# Substitutions in an antibody against an ASCH domain-containing protein

The target is a bacterial ASCH domain-containing protein.

Target sequence: MAIISFAKTLKEYKAGIKFCTRRDWAYRQFKMWRQFWFDGKITHDAYDKSPRNGGIKIGEFELTCKPYREYLWEMPLSDLKLEGGMCNTFPEFCELIGKKPHEIVTVIRFNPLPEVKP

Starting antibody Fv, numbered sequentially along each chain: VH: QVQLQESGGGLVNLGGSMTLSCVASGFTYDDGLMSWVRQTPEKTLELVAAIIPNAGIEYYPDTLKGRVTISRDNAKKTLYLQMSSLNFEDTALYYCARSNFKEWAMHYWGQGTTVTVSS VL: DIELTQSPPSLPVSLGDQVSISCRSSQSLDEGGIPARLHWYLQKPGQSPKLVIYKVSNRFSGVPDRFSGSGSGTDFTLKISRVAAEDLGLYFCSQSISLSATFGSGTKLEIK

The predicted pose of the binder on its target:
């Protein structure tokens, strides 16, 4: 299983309102995640930040479709809400993730499974 | 249904300027790309300008930069194309087109408005 | 500056024929693991263009299943399995990488 860190959208992941994320992964990393989907490995770990920086597991997430790549400007504006609703506009989202509209991103769509505390 | 209607074409003098309009009607939820595409007398299609609504992004081909401006008025659902320094190669049928986020291809096209540049 | 070259420029047919139209791009359209943004339009005489196929192989809503698209890299094909009278007209391929849409040279599908 693999991990995704939700450092910039931690609250939105924990609240169960984040259903996709856009990452600037290299092609090899995109292909690896795509292979997880074809192998039926759909459940993966969510972290609050990188494990290398002391991050801890905060739950899981379950892929809802195969990972894919697109140009950032092709993002449907309805995805601003599915990303967690932390941005109201596309330019705000570009600034948040540090990418320009013509750059390629990997899109991961999922159901969040945040850790439930007793 | 989305419908697009262009206007503002006509006969213009070499070196002149003009403004084309495209009124959208039957608008439904849609945050896609709007474009101006022209068709020459030889039937060649060429992008003139494009804009992504609400994203503030405008695109112009390098050969047209500096003399073409795309803009829109959201309240009137009207797309504009301003052209200056017109030459004979600008004689064409000018279409307004709209793309949806799913296809990102030009799904809706108007009927076009003809621009003829003469001396 | 992606140039799209269509062949043939004119394609005379009989109704019911199976036909193919080729579109070749000057550079690969599926670099970076992104499926090609290659589309097909039909312009009937006196009408504006209408979308037929988007992103290589997806039929637009209302387009009959006799239309299919395929291809990758620099070579793409539109196929019509049984040409009908309403399919006659001028076909264009188009690409939409980075908002920089360009169009193919056109293929006229007409009766022999």
């Amino acid at each position: 299983m693999a991990i995704i860190s939700f450092a910039k959208t931690l609250k939105e992941y924990k609240a169960g309102i984040k259903f996709c994320t856009r990452r600037d992964w290299a092609y090899r990393q995109f292909k690896m995640w795509r292979q997880f989907w074809f192998d039926g490995k759909i459940t993966h770990d969510a972290y609050d930040k990188s494990p290398r920086n002391g991050g801890i597991k905060i739950g899981e997430f379950e892929l809802t479709c195969k990972p894919y790549r697109e140009y950032l400007w092709e993002m449907p504006l309805s995805d601003l809400k599915l990303e967690g609703g932390m941005c109201n506009t596309f330019p705000e989202f570009c600034e948040l993730i540090g990418k320009k509209p013509h750059e390629i991103v990997t899109v991961i769509r999922f159901n969040p499974l945040p850790e439930v505390k007793p | 249904q989305v419908q697009l209607q262009e206007s503002g074409g006509g006969l213009v003098n070499l070196g002149g300027s003009m403004t084309l309009s495209c009124v959208a009607s039957g608008f439904t939820y849609d945050d896609g790309l709007m474009s101006w595409v022209r068709q020459t007398p030889e039937k060649t299609l060429e992008l003139v300008a494009a804009i992504i609504p609400n994203a503030g992004i405008e695109y112009y081909p390098d050969t047209l930069k500096g003399r073409v401006t795309i803009s829109r008025d959201n309240a009137k659902k009207t797309l504009y194309l301003q052209m200056s320094s017109l030459n004979f190669e600008d004689t064409a049928l000018y279409y307004c087109a709209r793309s949806n986020f799913k296809e990102w291809a030009m799904h809706y096209w108007g009927q076009g408005t003809t621009v003829t540049v003469s001396s | 500056d992606i140039e799209l070259t269509q062949s043939p420029p004119s394609l005379p047919v009989s109704l019911g024929d199976q036909v193919s139209i080729s579109c070749r791009s000057s550079q690969s359209l599926d670099e970076g693991g992104i499926p090609a943004r290659l589309h097909w339009y039909l312009q009937k005489p006196g009408q504006s263009p209408k979308l037929v196929i988007y992103k290589v192989s997806n039929r637009f809503s209302g387009v009959p299943d006799r239309f299919s698209g395929s291809g990758s890299g620099t070579d793409f094909t539109l196929k019509i399995s049984r040409v009908a009278a309403e399919d006659l007209g001028l076909y264009f391929c188009s690409q939409s990488i980075s908002l920089s849409a360009t169009f193919g040279s056109g293929t006229k599908l007409e009766i022999k």

All structures and binding outcomes here are computational predictions, not measurements.

## Heavy CDR-H1 and CDR-H2, with the light loops

Q: What happens with heavy p.Asp31Phe and light p.Ile34Asp?

A: Neither old residue has assignable contacts, because the starting antibody, the first parent, cannot be placed reliably on the target. Predicted affinity falls, and the parent is kept. The variant's placement is also uncertain, so contacts cannot explain the loss.

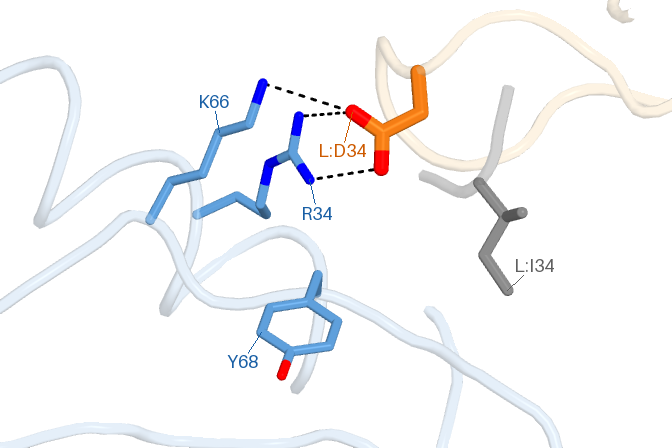
Light p.Ile34Asp near target Arg34, Lys66 and Tyr68, with the parent overlaid on the variant's pose (old side chain gray, new orange, target blue). The close-ups each come from a single predicted structure, whose polar contacts are dashed; a bond that most other predictions lack is treated as absent in the text.

Q: How does heavy p.Asp31Glu fare with light p.Ser98Asp?

A: The old residues have no dependable partners. The variant scores below the parent and is dropped. It lengthens one acidic side chain and adds another, but with no settled pose neither can be singled out.

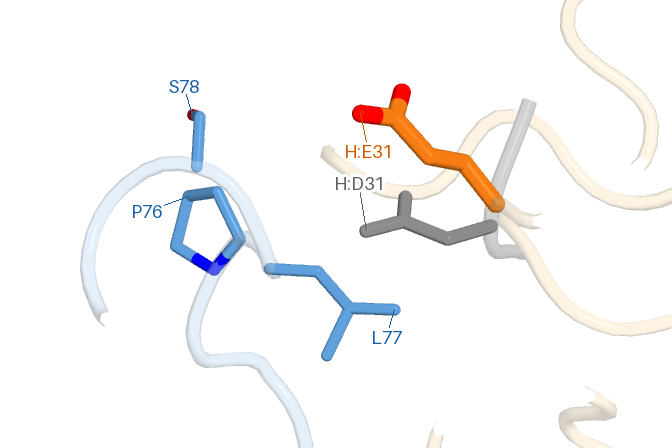
Heavy p.Asp31Glu near target Pro76, Leu77 and Ser78.

Q: What about heavy p.Ile57Met with light p.Ile34Tyr?

A: What either isoleucine touches is unknown. Exchanging them for a flexible chain and an aromatic ring is computed to be unfavorable, so both stay. The docking remains unresolved.

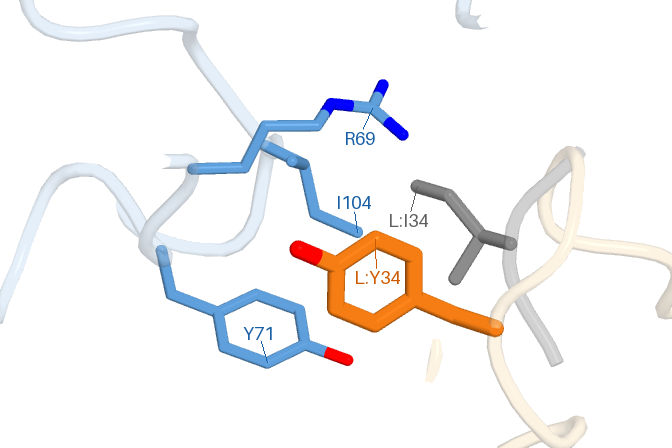
Light p.Ile34Tyr near target Arg69, Tyr71 and Ile104, with the parent overlaid on the variant's pose.

Q: What does heavy p.Ile57Val do alone?

A: The isoleucine still has no defined partner. Trimming one carbon is predicted to be tolerated, scoring about level with the parent, which is retained. No reliable binding mode emerges.

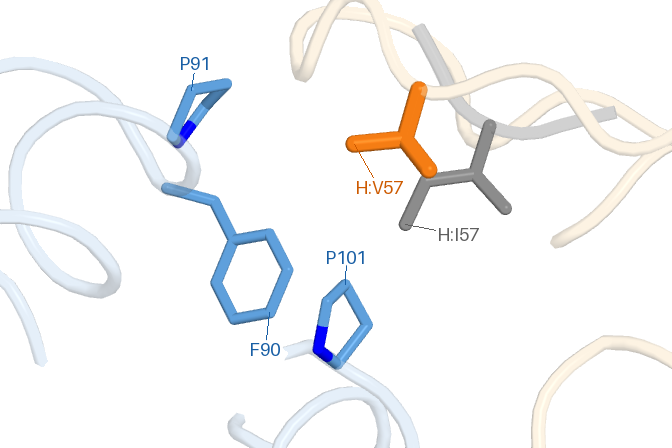
Heavy p.Ile57Val near target Phe90, Pro91 and Pro101.

Q: And heavy p.Asp31Thr?

A: The aspartate's contacts are undetermined. Threonine is inferior by the score and is set aside. Losing the charge or adding a branch might matter, but the pose is too uncertain to say.

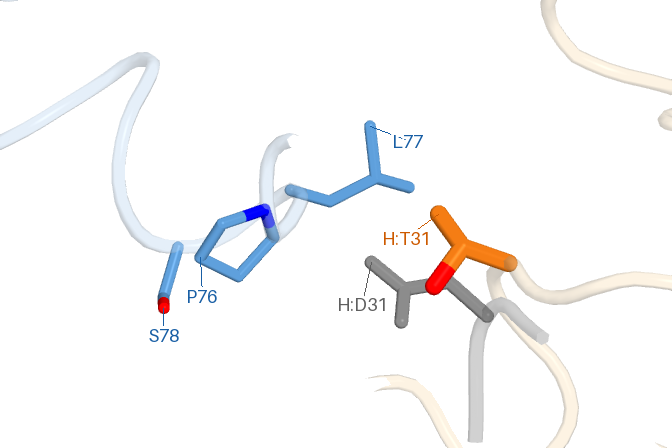
Heavy p.Asp31Thr beside target Pro76, Leu77 and Ser78.

Q: What follows from heavy p.Asp31Phe with light p.Pro35Gln?

A: Neither old residue has a known target neighbor. Predicted affinity is essentially unchanged, and the parent stays. The complex is still ill defined, and the two effects could be small or could cancel.

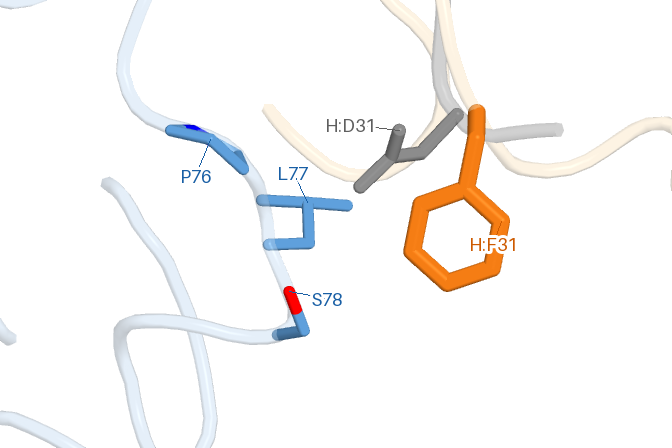
Heavy p.Asp31Phe beside target Pro76, Leu77 and Ser78.

## Light CDR-L3 with heavy CDR-H1 and CDR-H2

Q: What is the effect of light p.Ser96Arg?

A: No contacts can be assigned to this CDR-L3 serine. Predicted affinity rises, and the variant becomes the parent. The antibody now takes a definite position, yet the arginine makes no consistent contact with the target. It may act indirectly, perhaps by shaping the neighboring loops.

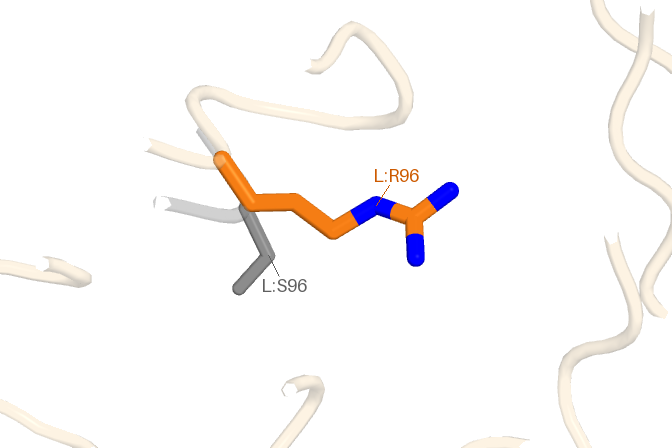
Light p.Ser96Arg, with no target residue close enough to draw.

Q: How do heavy p.Ala55Leu and light p.Ile97Arg perform?

A: Heavy Ala55 rests against target Phe90, and light Ile97 against target Tyr71. The pair is predicted to be advantageous and is carried forward. Heavy Leu55 reaches target Trp73 and Leu77 as well as Phe90, and heavy Ile57 also meets that tryptophan. Light Arg97 only grazes target Tyr71. Fuller coverage of a hydrophobic patch is a plausible reason, although neither substitution is tested alone.

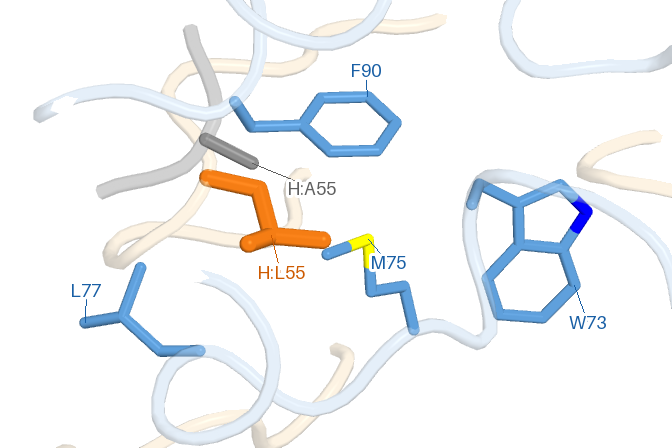
Heavy p.Ala55Leu among target Trp73, Met75, Leu77 and Phe90.

Q: What comes of heavy p.Ile52Val with heavy p.Asn54Asp?

A: Heavy Ile52 lies against target Trp73, and heavy Asn54 against target Leu77. Predicted affinity falls sharply, and the variant is discarded. It no longer docks reliably. A negative charge beside a nonpolar leucine could be costly, though this pair alone cannot establish the cause.

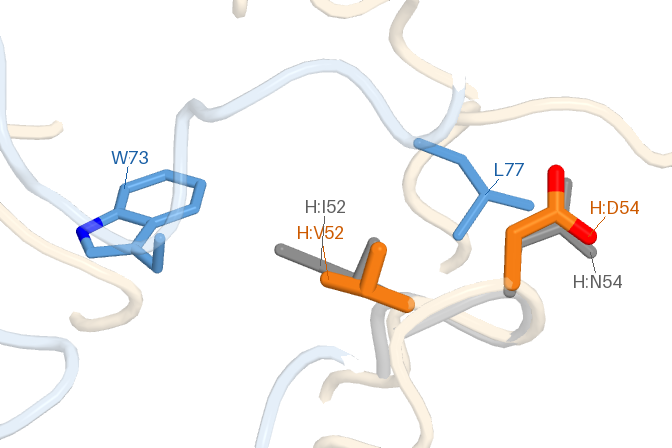
Heavy p.Asn54Asp and p.Ile52Val near target Trp73 and Leu77.

Q: What if heavy p.Ile52Val accompanies heavy p.Asp31Glu?

A: Heavy Ile52 touches target Trp73, while heavy Asp31 has no lasting partner. This variant scores above the parent and replaces it. The valine keeps the tryptophan contact, and the longer glutamate just brushes target Pro76, Leu77 and Ser78. That reach may help, although the same glutamate belonged to an inferior pair on the starting antibody. Since valine is acceptable here, heavy Asp54 becomes the likelier cause of the preceding loss.

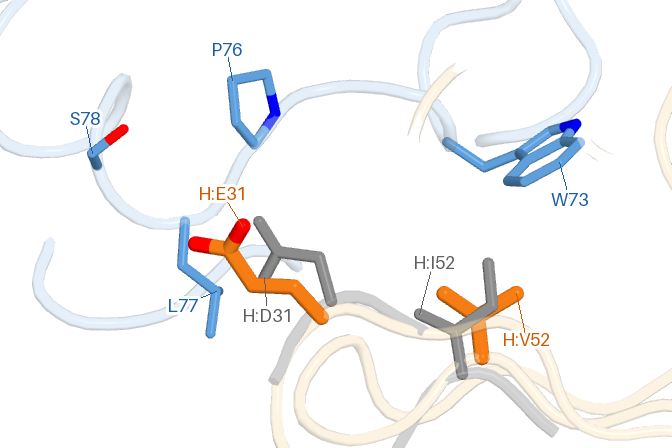
Heavy p.Asp31Glu and p.Ile52Val near target Trp73, Pro76, Leu77 and Ser78.

Q: How does heavy p.Asn54Ser combine with light p.Arg97Lys?

A: Heavy Asn54 sits against target Leu77, and light Arg97 skims target Tyr71. The combination is predicted to be severely damaging and is not kept. The defined pose is lost, although both exchanges are chemically mild. The asparagine may support the shape of CDR-H2, but the lysine could also contribute to the loss.

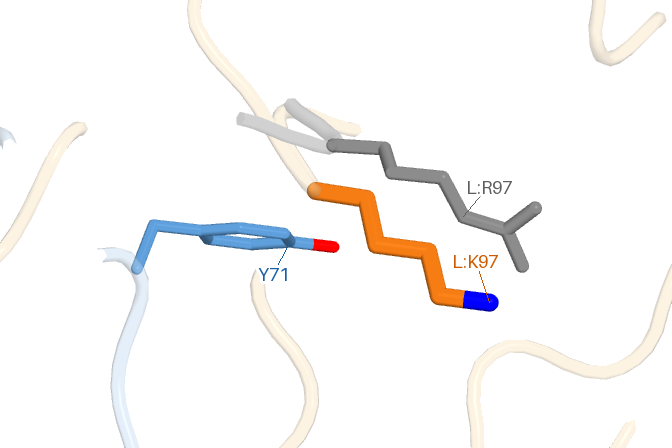
Light p.Arg97Lys near target Tyr71, with the variant overlaid on the parent's pose.

## Light CDR-L1 and the heavy loops

Q: What do light p.Gly33Asp and light p.Ile34Val do together?

A: Light Gly33 makes faint contact with target Tyr27 and Arg69, while light Ile34 nestles among target Arg69, Glu70, Tyr71 and Ile104. The variant scores far below the parent and is dropped. The aspartate forms salt bridges with target Arg34 and Arg69 and meets target Tyr27 and Phe30, and other light-chain contacts appear. However, light Val34 misses target Glu70, heavy Val52 and Ile57 leave target Trp73, and heavy Ile57 also loses target Pro101. The light chain's gains may come at the expense of more valuable hydrophobic packing.

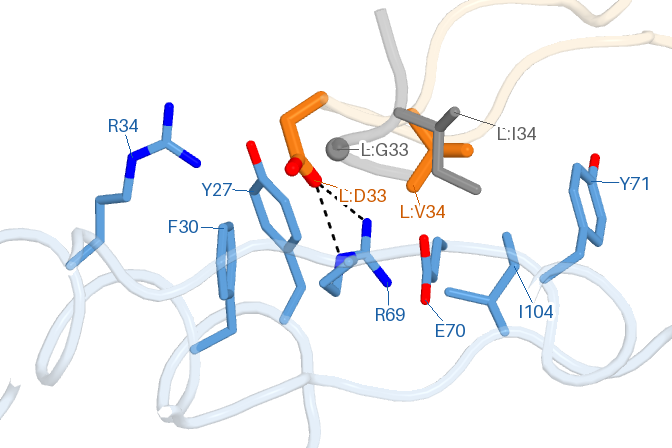
Light p.Ile34Val and p.Gly33Asp among target Tyr27, Phe30, Arg34, Arg69, Glu70, Tyr71 and Ile104.

Q: What results from heavy p.Glu31Tyr and light p.Gly33Tyr?

A: Heavy Glu31 brushes target Pro76, Leu77 and Ser78, and light Gly33 just reaches target Tyr27 and Arg69. The pair is computed to be strongly unfavorable, leaving the parent in place. No trustworthy pose remains. Either ring might crowd the interface, but there are no contacts to confirm this.

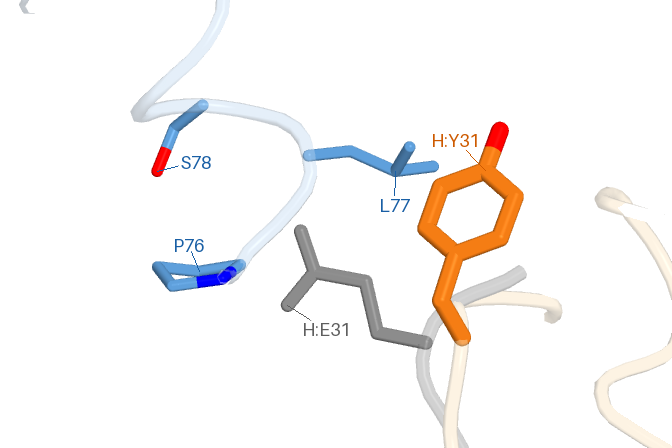
Heavy p.Glu31Tyr near target Pro76, Leu77 and Ser78, with the variant overlaid on the parent's pose.

Q: How does heavy p.Ile57Val fare alongside light p.Ala36Thr?

A: Heavy Ile57 contacts target Trp73 and Pro101, while light Ala36 has no regular partner. The variant is superior by the score and becomes the parent. Heavy Val57 lies against target Phe90 and Pro101, and heavy Leu55 gives up target Leu77. Light Thr36 makes no persistent contact, but light Glu31 now leans on target Tyr71 and hydrogen-bonds to it. A subtle reseating may explain the gain. The valine alone was neutral in a different parent, so the credit cannot be divided.

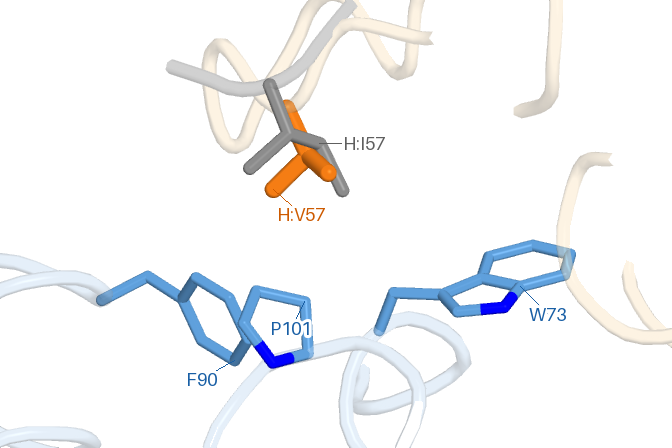
Heavy p.Ile57Val near target Trp73, Phe90 and Pro101.

Q: What about heavy p.Asn54Asp with light p.Gly32Pro?

A: Heavy Asn54 now only grazes target Leu77, and the backbone of light Gly32 hydrogen-bonds to target Arg69. Predicted affinity falls steeply, so the parent stands. The proline keeps that bond and adds target Tyr27. Heavy Asp54 presses on target Leu77, and heavy Leu33 reaches target Trp73. Light Glu31, however, trades its hold on target Tyr71 for contact with target Ile104. Both a stiffened CDR-L1 and a charge against leucine are possible costs.

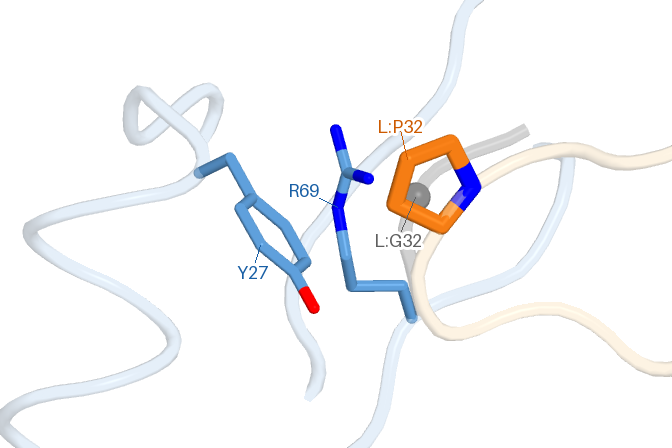
Light p.Gly32Pro near target Tyr27 and Arg69.

Q: And light p.Gly32Pro with heavy p.Glu103Lys?

A: Light Gly32 has its backbone bond to target Arg69, while heavy Glu103 in CDR-H3 has no stable contact. The variant is far inferior by the score and is rejected. The proline again keeps the bond and meets target Tyr27, and light Glu31 again leaves target Tyr71 for Ile104. Heavy Lys103 finds no partner, and heavy Lys102 loses its hydrogen bond to the backbone of target Glu74, although light Arg97 gains a backbone bond to target Tyr71. The repeated CDR-L1 shift suggests that proline is harmful, without isolating it.

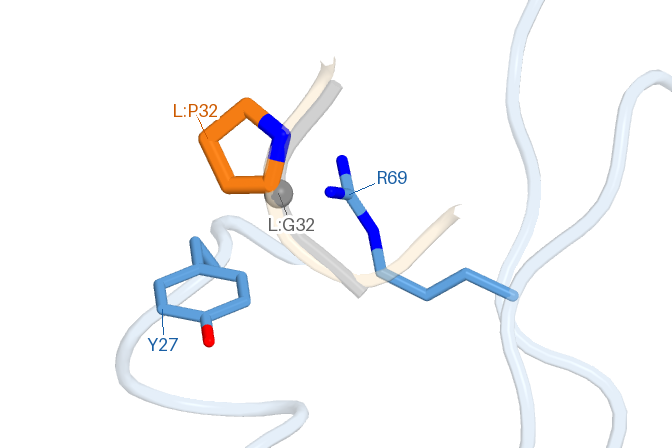
Light p.Gly32Pro beside target Tyr27 and Arg69.

## The whole interface

The best design is the variant that adds heavy p.Ile57Val and light p.Ala36Thr. It also carries heavy p.Asp31Glu, p.Ile52Val and p.Ala55Leu, and light p.Ser96Arg and p.Ile97Arg. It scores far above the starting antibody, and its interface is modelled with confidence.

Final sequence: VH: QVQLQESGGGLVNLGGSMTLSCVASGFTYDEGLMSWVRQTPEKTLELVAAIVPNLGVEYYPDTLKGRVTISRDNAKKTLYLQMSSLNFEDTALYYCARSNFKEWAMHYWGQGTTVTVSS VL: DIELTQSPPSLPVSLGDQVSISCRSSQSLDEGGIPTRLHWYLQKPGQSPKLVIYKVSNRFSGVPDRFSGSGSGTDFTLKISRVAAEDLGLYFCSQRRSLSATFGSGTKLEIK

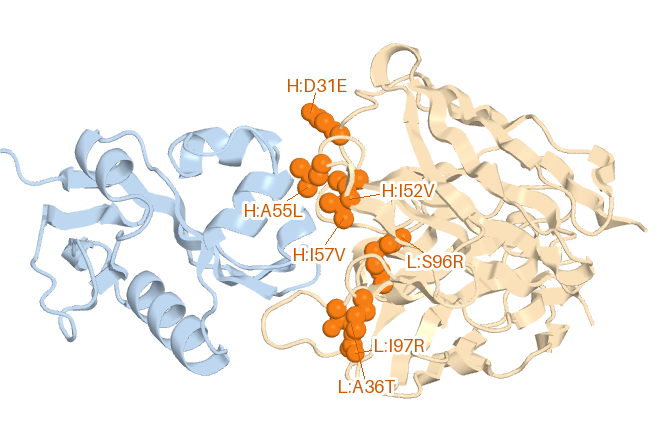
The final complex, with the target pale blue, the antibody pale orange and side chains that differ from the start as orange spheres.

The predictions favor a binder that surrounds target Trp73 with nonpolar side chains, here heavy Val52, Leu55 and Trp104 and light Leu99. Aliphatic residues at heavy 55 and 57 extend this cover over target Phe90 and Pro101, and aromatic heavy Phe101 meets target Pro76. Branched, hydrophobic light Ile34 spans the target's strand residues Arg69, Glu70, Tyr71 and Ile104.

Around this core, they favor matched polar groups. Basic heavy Lys102 and light Arg37 pair with target Glu70 and Glu74, respectively. Hydrogen bonds join heavy Trp104 and Lys102 to target Glu74, light Ser98 to target Trp73, light Glu31 to target Tyr71, and the light Gly32 backbone to target Arg69. Arginine is favored at light 96 despite its lack of steady contact.

The predictions argue against replacing heavy Asn54 or the glycines at light 32 and 33, since every such variant scores far below its parent, though always with a second substitution. They also caution against adding salt bridges at the rim if the heavy chain's packing against target Trp73 loosens in return.